# Binding a Strand-Rich Face on a PH Domain

The binder in this post, a nanobody, covers a face made mostly of β-strands on the YokE-like PH domain-containing protein from *Paenibacillus*. That face mixes greasy patches with lysines and glutamates, so a binder has to satisfy both. Everything said here about structure or binding was computed, not measured in a laboratory.

Target sequence: MNNLFIPENYADLLRWLKSYNEGNQILQATGLNNFNSEGFLAKMNKAHTGFCFLSLDSKGLMKGEFIINDKPNNCVSLKRINLKDIIGVECNLSNYGRDFIGFQFQKIYYSLSILNNEKLVLISEDYTTDSNQKFMEIGNRLMNSVG

Starting nanobody: QVQLVESGGGLVQAGGSLRLSCAVSGRISGDYTVGWFRQAPGKEREFVATIKAISGYTLYADSVKGRFTISRDTAKNMVFLQMNSLKIEDTALYYCAVIDVFWLDEPENPELWPYWGQGTQVTVSS

Predicted starting complex, target first:
């Protein structure tokens, strides 16, 4: 069957694209090779047909989704939001419940308010991994960028 | 801004079928998620189904699996909920909602969703 590729960082994504059959076409259409990343997180999508990612640089946030193992429905979707267009960031913490040791927060939500009443929600449910740390680093930078 | 307009609600006998529509307009793009929620009197709003606008990935609540089908017409920015084998318990106000989100594991939480329609009533009689 297949082991699904999930990039560990932005350079890893670019290297994979150069080896992927349609990768040069994707690079040409998207310009992904023209961006640098200062914060990056990718996760396998829920359907196990590809991955989604967040990438943050000095000018903007990028959200991407690659569906690469679901022929004929393969697709790539990218969304770029300039930091200057983000007019508000709300951080919400919630817990799932009680354990015998105590209560702890299990979810972190960043709700981004963007010009023209656009919204983007970033969610993580895994507080204990390197992946969650990368997520919070992006979230914290977004919180500090509003102005 | 994003606007959502539901239609297609009404009165139907148990075992019957009904098709709901949601027109999505305004400034939203990319592979955003459209969801249907419902709220019966005296109950909390509950998740029914979601579909991603471009990729078409769907999720269903266990209570509607096999009876309801969510679909989309990308060219018209329309999302549909086909409801078959309707039960009295399906009686509710049905809402369309939209979210642009990174990593949505639990679509069931209505508090996450920033954009909502007005709702369309579905009443199932015996």
């Amino acid at each position: 069957m297949n082991n699904l590729f999930i990039p560990e960082n932005y350079a890893d994504l670019l290297r994979w694209l150069k080896s992927y059959n349609e990768g040069n076409q994707i690079l040409q259409a998207t310009g992904l090779n023209n961006f640098n990343s200062e914060g990056f997180l990718a996760k396998m999508n829920k359907a196990h047909t590809g991955f989604c990612f967040l990438s943050l640089d000095s000018k903007g946030l990028m959200k991407g989704e690659f569906i690469i193992n679901d022929k004929p429905n393969n697709c790539v979707s990218l969304k770029r939001i300039n930091l200057k267009d983000i007019i508000g960031v709300e951080c919400n913490l919630s817990n799932y419940g009680r354990d015998f040791i105590g209560f702890q927060f299990q979810k972190i939500y960043y709700s981004l308010s963007i010009l023209n009443n656009e919204k983007l929600v970033l969610i993580s449910e895994d507080y204990t991994t390197d992946s969650n740390q990368k997520f919070m680093e992006i979230g914290n930078r977004l919180m500090n960028s509003v102005g | 801004q994003v606007q959502l307009v539901e239609s297609g609600g009404g009165l139907v006998q148990a075992g019957g079928s009904l098709r709901l529509s949601c027109a999505v307009s305004g400034r939203i793009s990319g592979d955003y998620t459209v969801g249907w929620f419902r709220q019966a009197p005296g109950k909390e709003r509950e998740f029914v189904a979601t579909i991603k606008a471009i990729s078409g990935y769907t999720l269903y609540a266990d209570s509607v699996k096999g009876r309801f089908t969510i679909s989309r017409d990308t060219a018209k920015n329309m999302v549909f909920l086909q409801m078959n084998s309707l039960k009295i318990e399906d009686t509710a106000l049905y809402y369309c909602a939209v979210i642009d989100v990174f990593w949505l594991d639990e679509p069931e939480n209505p508090e996450l969703w920033p954009y909502w329609g007005q709702g369309t009533q579905v009443t199932v009689s015996s």

Numbering runs sequentially along each chain, so the nanobody positions don't follow an antibody numbering scheme. Each variant is compared with the parent sequence, meaning the best design so far.

In the starting model, the third binding loop does most of the work. The binder's Phe102 sits among the target's Leu41, Cys52, Phe53, Leu54 and Leu122, while its Asp100 forms salt bridges with the target's Lys63 and Lys79. From the second loop, Lys52 pairs with the target's Glu65.

## Histidine in place of Asp31, leucine in place of Ser55

Asp31, in the binder's first loop, sat near the target's Glu65, an unfavorable meeting of like charges. Ser55, in the second loop, made only slight contact with the target's Ile67.

What this variant did to predicted binding, relative to the parent sequence, was reduce it by a large margin, so the parent was kept. That was despite new modelled contacts: His31 hydrogen-bonded to Ser77 and to the backbone of Leu78, and Leu55 reached Glu65 and Cys75. The contacts don't explain the drop, though a greasy leucine beside a charged glutamate may have been a poor match.

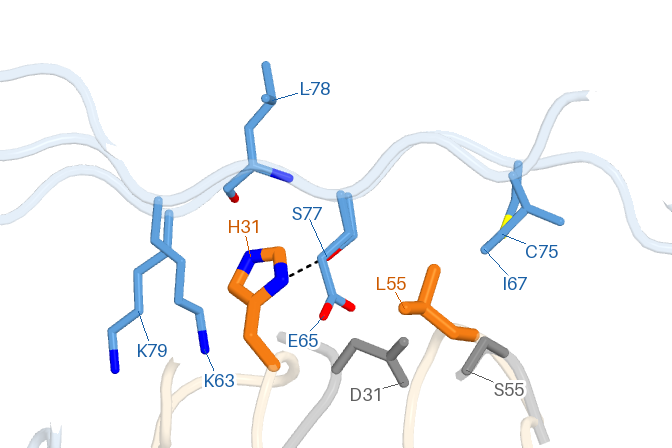
Histidine in place of Asp31 and leucine in place of Ser55, with the old side chains gray, the new ones orange and target residues including Glu65, Cys75, Ser77 and Leu78 blue. Throughout, dashed lines are the polar contacts of just the one model drawn; the text counts only contacts that most of the models share.

## Methionine in place of Leu59, leucine in place of Phe102

Leu59, by the second loop, had no steady contact with the target. Phe102, in the third loop, filled the greasy patch described above, and its backbone paired with those of the target's Val121 and Ile123.

Bottom line on this pair of edits: poorer predicted binding, and the parent sequence stayed. Met59 still touched nothing steadily. Leu102 lost Leu41, Phe53 and the backbone pairing with Ile123, although the neighboring Trp103 and Asp105 picked up new contacts. Leucine is smaller than phenylalanine and not aromatic, so it probably filled the patch less well.

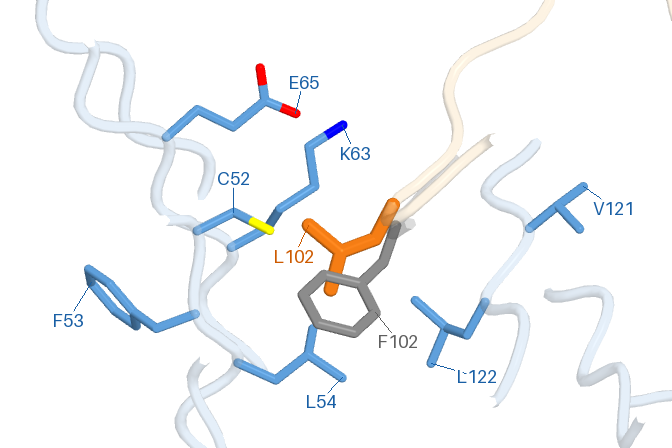
Leucine in place of Phe102, near the target's Cys52, Phe53, Leu54 and Leu122.

## Serine in place of Gly30, aspartate in place of Glu106

Gly30, in the first loop, lay at the edge of contact with the target's Ser77. Glu106, in the third loop, formed a salt bridge with Lys107 but also sat close to the like-charged Glu125.

Carrying these edits, the binder formed a predicted interaction with the target that was stronger than that of the parent sequence, so both were carried forward. Ser30 still made only slight contact, and Asp106, one carbon shorter, made none that was steady. Losing a salt bridge doesn't explain a gain. Moving acid away from Glu125 may have helped, but neighboring Asp105 now sat near Asp126 instead.

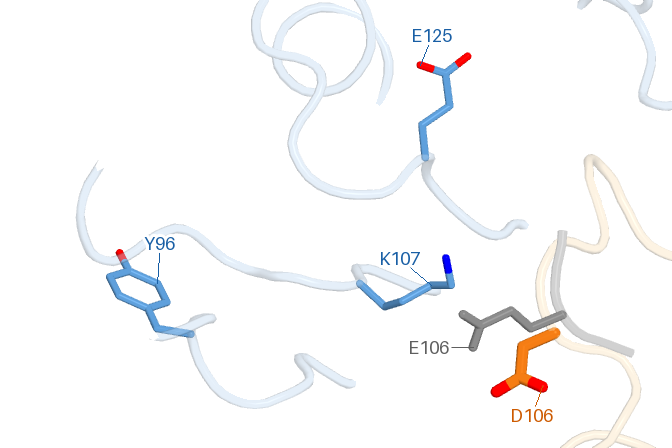
Aspartate in place of Glu106, near the target's Tyr96, Lys107 and Glu125.

## Threonine in place of Asp31, arginine in place of Leu112

Asp31 was still close to Glu65. Leu112, late in the third loop, rested against the target's Tyr109.

With these edits introduced, the predicted affinity of the binder for the target fell sharply, and the parent sequence was retained. The model of this variant was too uncertain for its new contacts to be read. A plausible factor is the swap of a greasy side chain for a long, charged one beside Tyr109, though the two edits can't be separated.

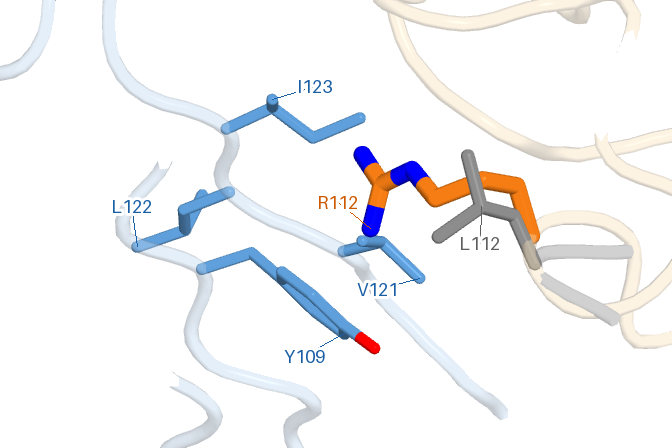
Arginine in place of Leu112, laid onto the earlier design's pose near the target's Tyr109, Val121 and Ile123.

## Serine in place of Ile54, methionine in place of Leu104

Ile54, in the second loop, lightly touched the target's Cys75 and Val76. Leu104, in the third, grazed Lys46 and Ile123.

Effect on predicted affinity, with both edits in place: strongly detrimental. The parent sequence stood. Ser54 was left with a glancing contact to Glu65, and Met104 with one to Lys46. Serine is small and polar, so it likely offered little to the greasy surface around Cys75.

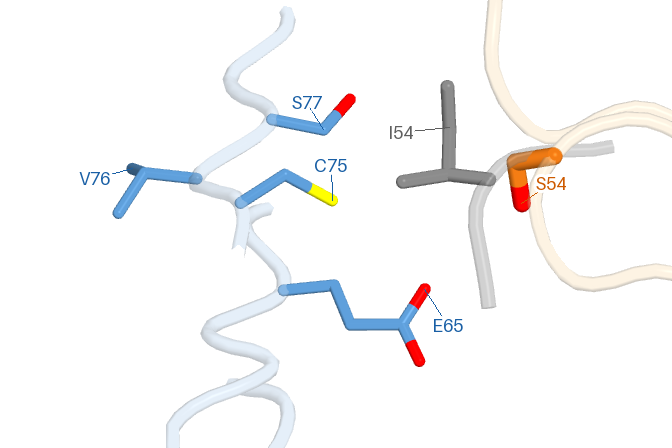
Serine in place of Ile54, near the target's Glu65, Cys75, Val76 and Ser77.

## Alanine in place of Val101, glycine in place of Trp103

Both residues sit in the third loop. Val101 touched the target's Val121 and Ile123, while Trp103 spread over a wide area that included Lys43, Lys46, Cys52 and Glu125.

What this variant did to predicted binding, relative to the parent sequence, was improve it, and both edits were carried forward. Ala101 kept Val121 but lost Ile123, and Gly103 had only slight contact with Lys43 and Ile123. Nearby, Leu104 settled on Ile123, and Asp105 exchanged a salt bridge with Lys46 for one with Lys43. Less bulk may have let the loop sit more comfortably, but the contacts alone don't show it.

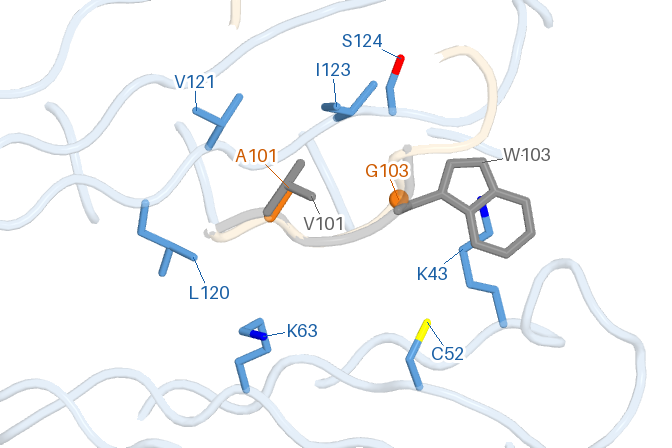
Glycine in place of Trp103 and alanine in place of Val101, near the target's Lys43, Cys52, Val121 and Ile123.

## Serine in place of Asp105, threonine in place of Pro114

In the third loop, Asp105 now formed a salt bridge with Lys43, and its backbone hydrogen-bonded to Lys46. It also lay near the like-charged Glu125. Pro114 rested against the target's Lys119.

Bottom line on these edits: much poorer predicted binding, with the parent sequence kept. Thr114 held on to Lys119, but Ser105 had only a hydrogen bond to Glu125. An uncharged serine can't form a salt bridge with lysine, which probably contributed.

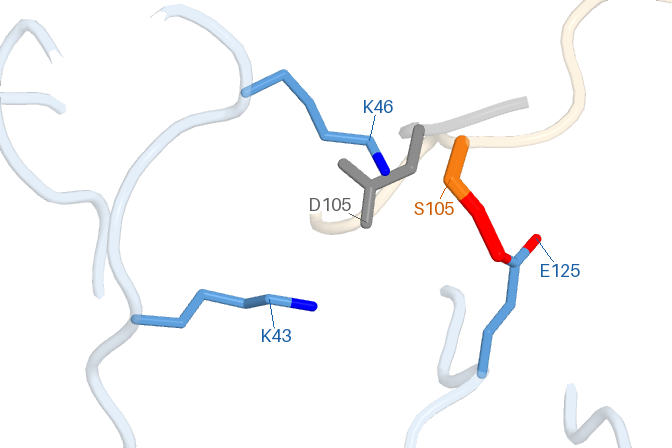
Serine in place of Asp105, near the target's Lys43, Lys46 and Glu125.

## Leucine in place of Phe102, glutamate in place of Asp105, lysine in place of Tyr115

Phe102 still filled its greasy patch and Asp105 its place by Lys43 and Lys46. Tyr115, at the end of the third loop, lay against the target's Lys119 and hydrogen-bonded to the backbone of Asn117 and Lys119.

Carrying these three edits, the binder formed a predicted interaction with the target that was far weaker than that of the parent sequence, which remained in place. No reliable contacts could be read from the model. One likely problem is that Lys115 would put a positive charge near the target's own Lys119, but nothing here isolates it.

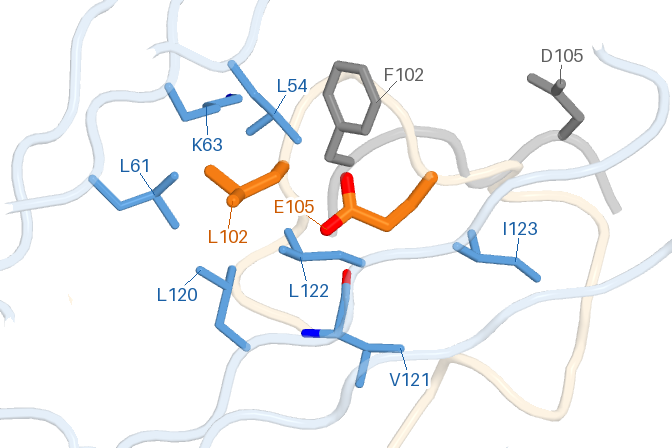
Leucine in place of Phe102 and glutamate in place of Asp105, near the target's Leu54, Lys63, Val121 and Leu122.

## Serine in place of Asp31, leucine in place of Ile54, aspartate in place of Gly103

Asp31 remained near Glu65, Ile54 rested on Cys75, and Gly103 had little contact with the target.

With these edits introduced, the predicted affinity of the binder for the target rose, and all three were carried forward. Ser31 made light contact with Lys63, Ser77 and Lys79. Leu54 now covered Glu65, Ile67, Cys75 and Ser77, and Asp103 met Cys52. The broader greasy contact from Leu54 is a reasonable explanation, though the edits arrived together and the credit can't be divided.

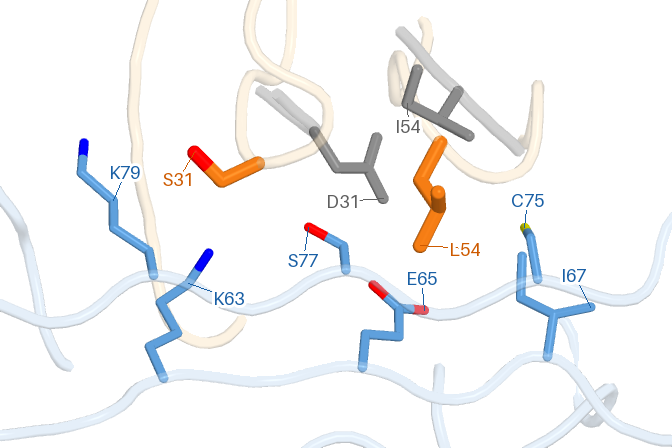
Leucine in place of Ile54 and serine in place of Asp31, near the target's Glu65, Ile67, Cys75 and Ser77.

## Tyrosine in place of Leu54, leucine in place of Phe102

Leu54 had its new four-residue footprint, and Phe102 still sat in its greasy patch.

Effect on predicted affinity, with both edits made: strongly detrimental. The parent sequence was kept. Tyr54 found no steady contact, and Leu102 lost Leu41, Lys43, Phe53 and the backbone pairing with Ile123. Asp103 gained a hydrogen bond to the backbone of Lys46. The likely cause is lost greasy contact at one or both positions.

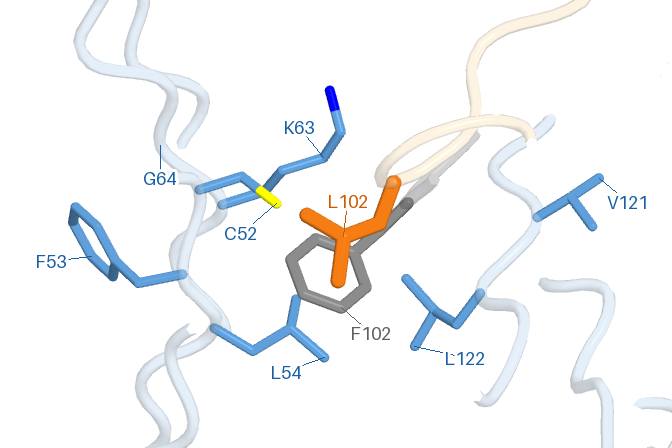
Leucine in place of Phe102, near the target's Cys52, Phe53, Leu54 and Val121.

## Valine in place of Phe102, threonine in place of Leu104

Phe102 held the same patch, with Leu104 beside it making slight contact with Lys46 and Ile123.

What this variant did to predicted binding, relative to the parent sequence, was reduce it greatly, so the parent stood. Its model was too uncertain to show new contacts. Valine is much smaller than phenylalanine and lacks its ring, so it probably left the patch underfilled.

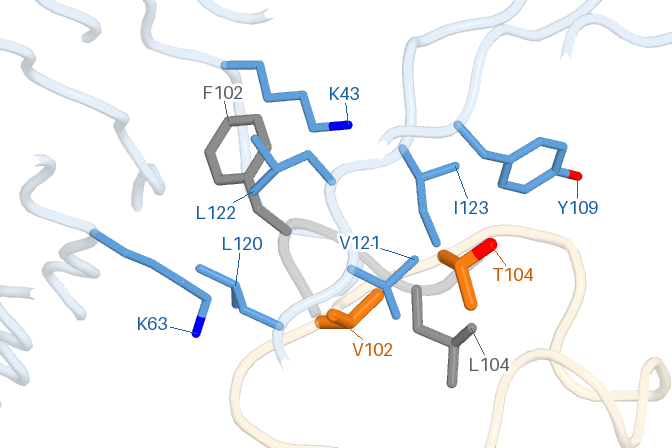
Valine in place of Phe102 and threonine in place of Leu104, laid onto the earlier design's pose near the target's Lys43, Val121, Leu122 and Ile123.

## Tyrosine in place of Leu54, leucine in place of Ser55

Leu54 covered Glu65, Ile67, Cys75 and Ser77, while Ser55 only skimmed Ile67.

Bottom line on this pairing: poorer predicted binding, and neither edit was kept. Tyr54 was left with Val76 alone. Leu55 gained Ile67 and Val76, and Ser30's hydrogen bond moved from Ser77 to the backbone of Val76. The new leucine contacts apparently didn't make up for what Leu54 had provided.

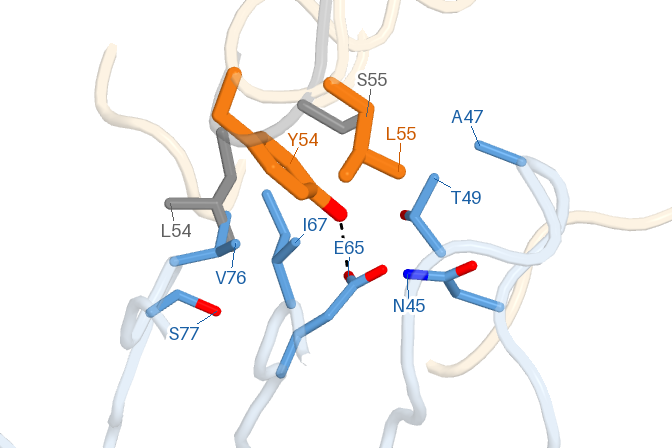
Tyrosine in place of Leu54 and leucine in place of Ser55, near the target's Glu65, Ile67, Val76 and Ser77.

## Arginine in place of Leu54, glutamine in place of Asp105, tryptophan in place of Tyr115

Leu54 had the same footprint. Asp105 now formed salt bridges with Lys46 and Lys107, and Tyr115 still hydrogen-bonded to the backbone of Asn117 and Lys119.

Carrying these edits, the binder formed a predicted interaction with the target that was far weaker than that of the parent sequence, which was retained. Arg54 kept only Cys75, Gln105 touched Glu125, and Trp115 made slight contact without the hydrogen bonds. Neutral glutamine can't replace aspartate's salt bridges, one probable loss among several.

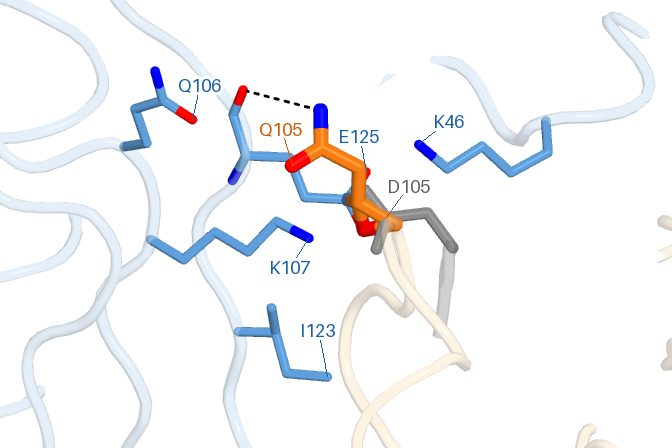
Glutamine in place of Asp105, near the target's Lys46, Lys107 and Glu125.

## Histidine in place of Tyr57, leucine in place of Ala101

Tyr57, in the second loop, lay against the target's Lys46 and Ala47. Ala101 touched Val121.

With these edits introduced, the predicted affinity of the binder for the target fell sharply, and the parent sequence stayed. His57 lost Ala47. Leu101 gained Ile123 and a hydrogen bond from its backbone to Lys63, yet Phe102 lost Lys43 and Asp103 lost Cys52. The bulkier leucine may have disturbed its neighbors.

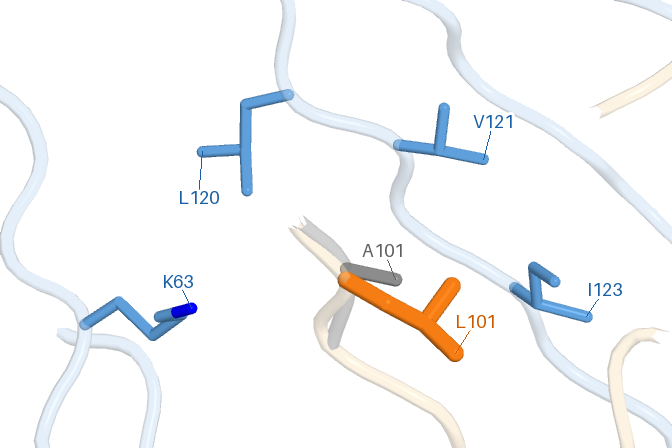
Leucine in place of Ala101, near the target's Lys63, Leu120, Val121 and Ile123.

## Serine in place of Asp100, valine in place of Asp103

Asp100 formed salt bridges with Lys63 and Lys79, touched Leu120 and paired with Val121 through its backbone. Asp103 met Cys52.

Effect on predicted affinity, with both edits in place: strongly detrimental, so the parent sequence was kept. The model was too uncertain to show new contacts. Serine has no charge to offer the two lysines, a likely part of the loss.

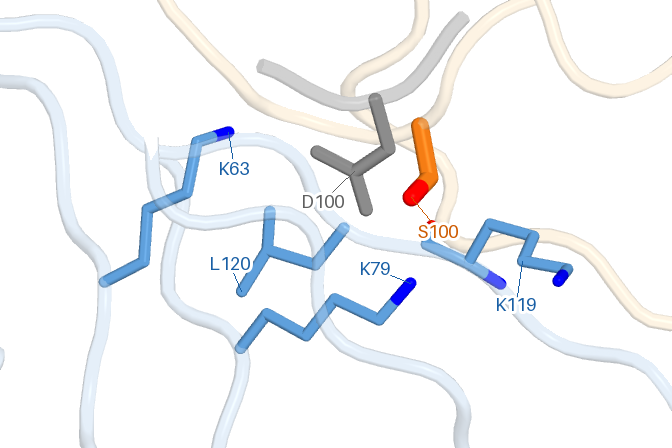
Serine in place of Asp100, laid onto the earlier design's pose near the target's Lys63, Lys79 and Leu120.

## The best design

The best design was the variant that introduced Ser31, Leu54 and Asp103, on top of the earlier Ser30, Ala101 and Asp106. Its predicted binding was far better than the starting design's.

Final nanobody: QVQLVESGGGLVQAGGSLRLSCAVSGRISSSYTVGWFRQAPGKEREFVATIKALSGYTLYADSVKGRFTISRDTAKNMVFLQMNSLKIEDTALYYCAVIDAFDLDDPENPELWPYWGQGTQVTVSS

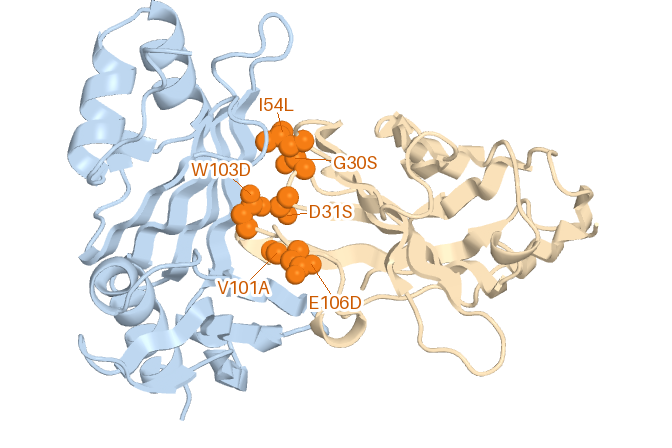
The whole final complex, with the target pale blue, the binder pale orange and the side chains that differ from the start shown as orange spheres.

## What this target wants from a binder

The predictions favor a large aromatic side chain at binder position 102, set into the target's greasy patch around Cys52, Phe53 and Leu54. Leucine and valine there always came with poorer predictions, though always alongside other edits. At position 54 they favor leucine over the serine, tyrosine and arginine that were tried, and perhaps over isoleucine.

They also favor acids facing the target's lysines: Asp100 toward Lys63 and Lys79, and Asp105 toward Lys46 and Lys107. Serine, glutamine and even glutamate at 105 all appeared in weaker variants. Tyr115 is worth keeping for its hydrogen bonds to the target's backbone, as is Leu112 for its contact with Tyr109.

Bulk isn't always welcome. Small residues at 101 and 103 accompanied gains, whereas leucine at 101, and leucine at 55 in two variants, accompanied losses. At 31, serine did well in company, but histidine and threonine did not, so removing the acid near Glu65 isn't enough by itself. What to avoid, then, is an underfilled greasy patch, acids swapped for neutral residues opposite lysines, and extra contacts pursued for their own sake. Since every variant combined edits, single changes would be the best next test of these lessons.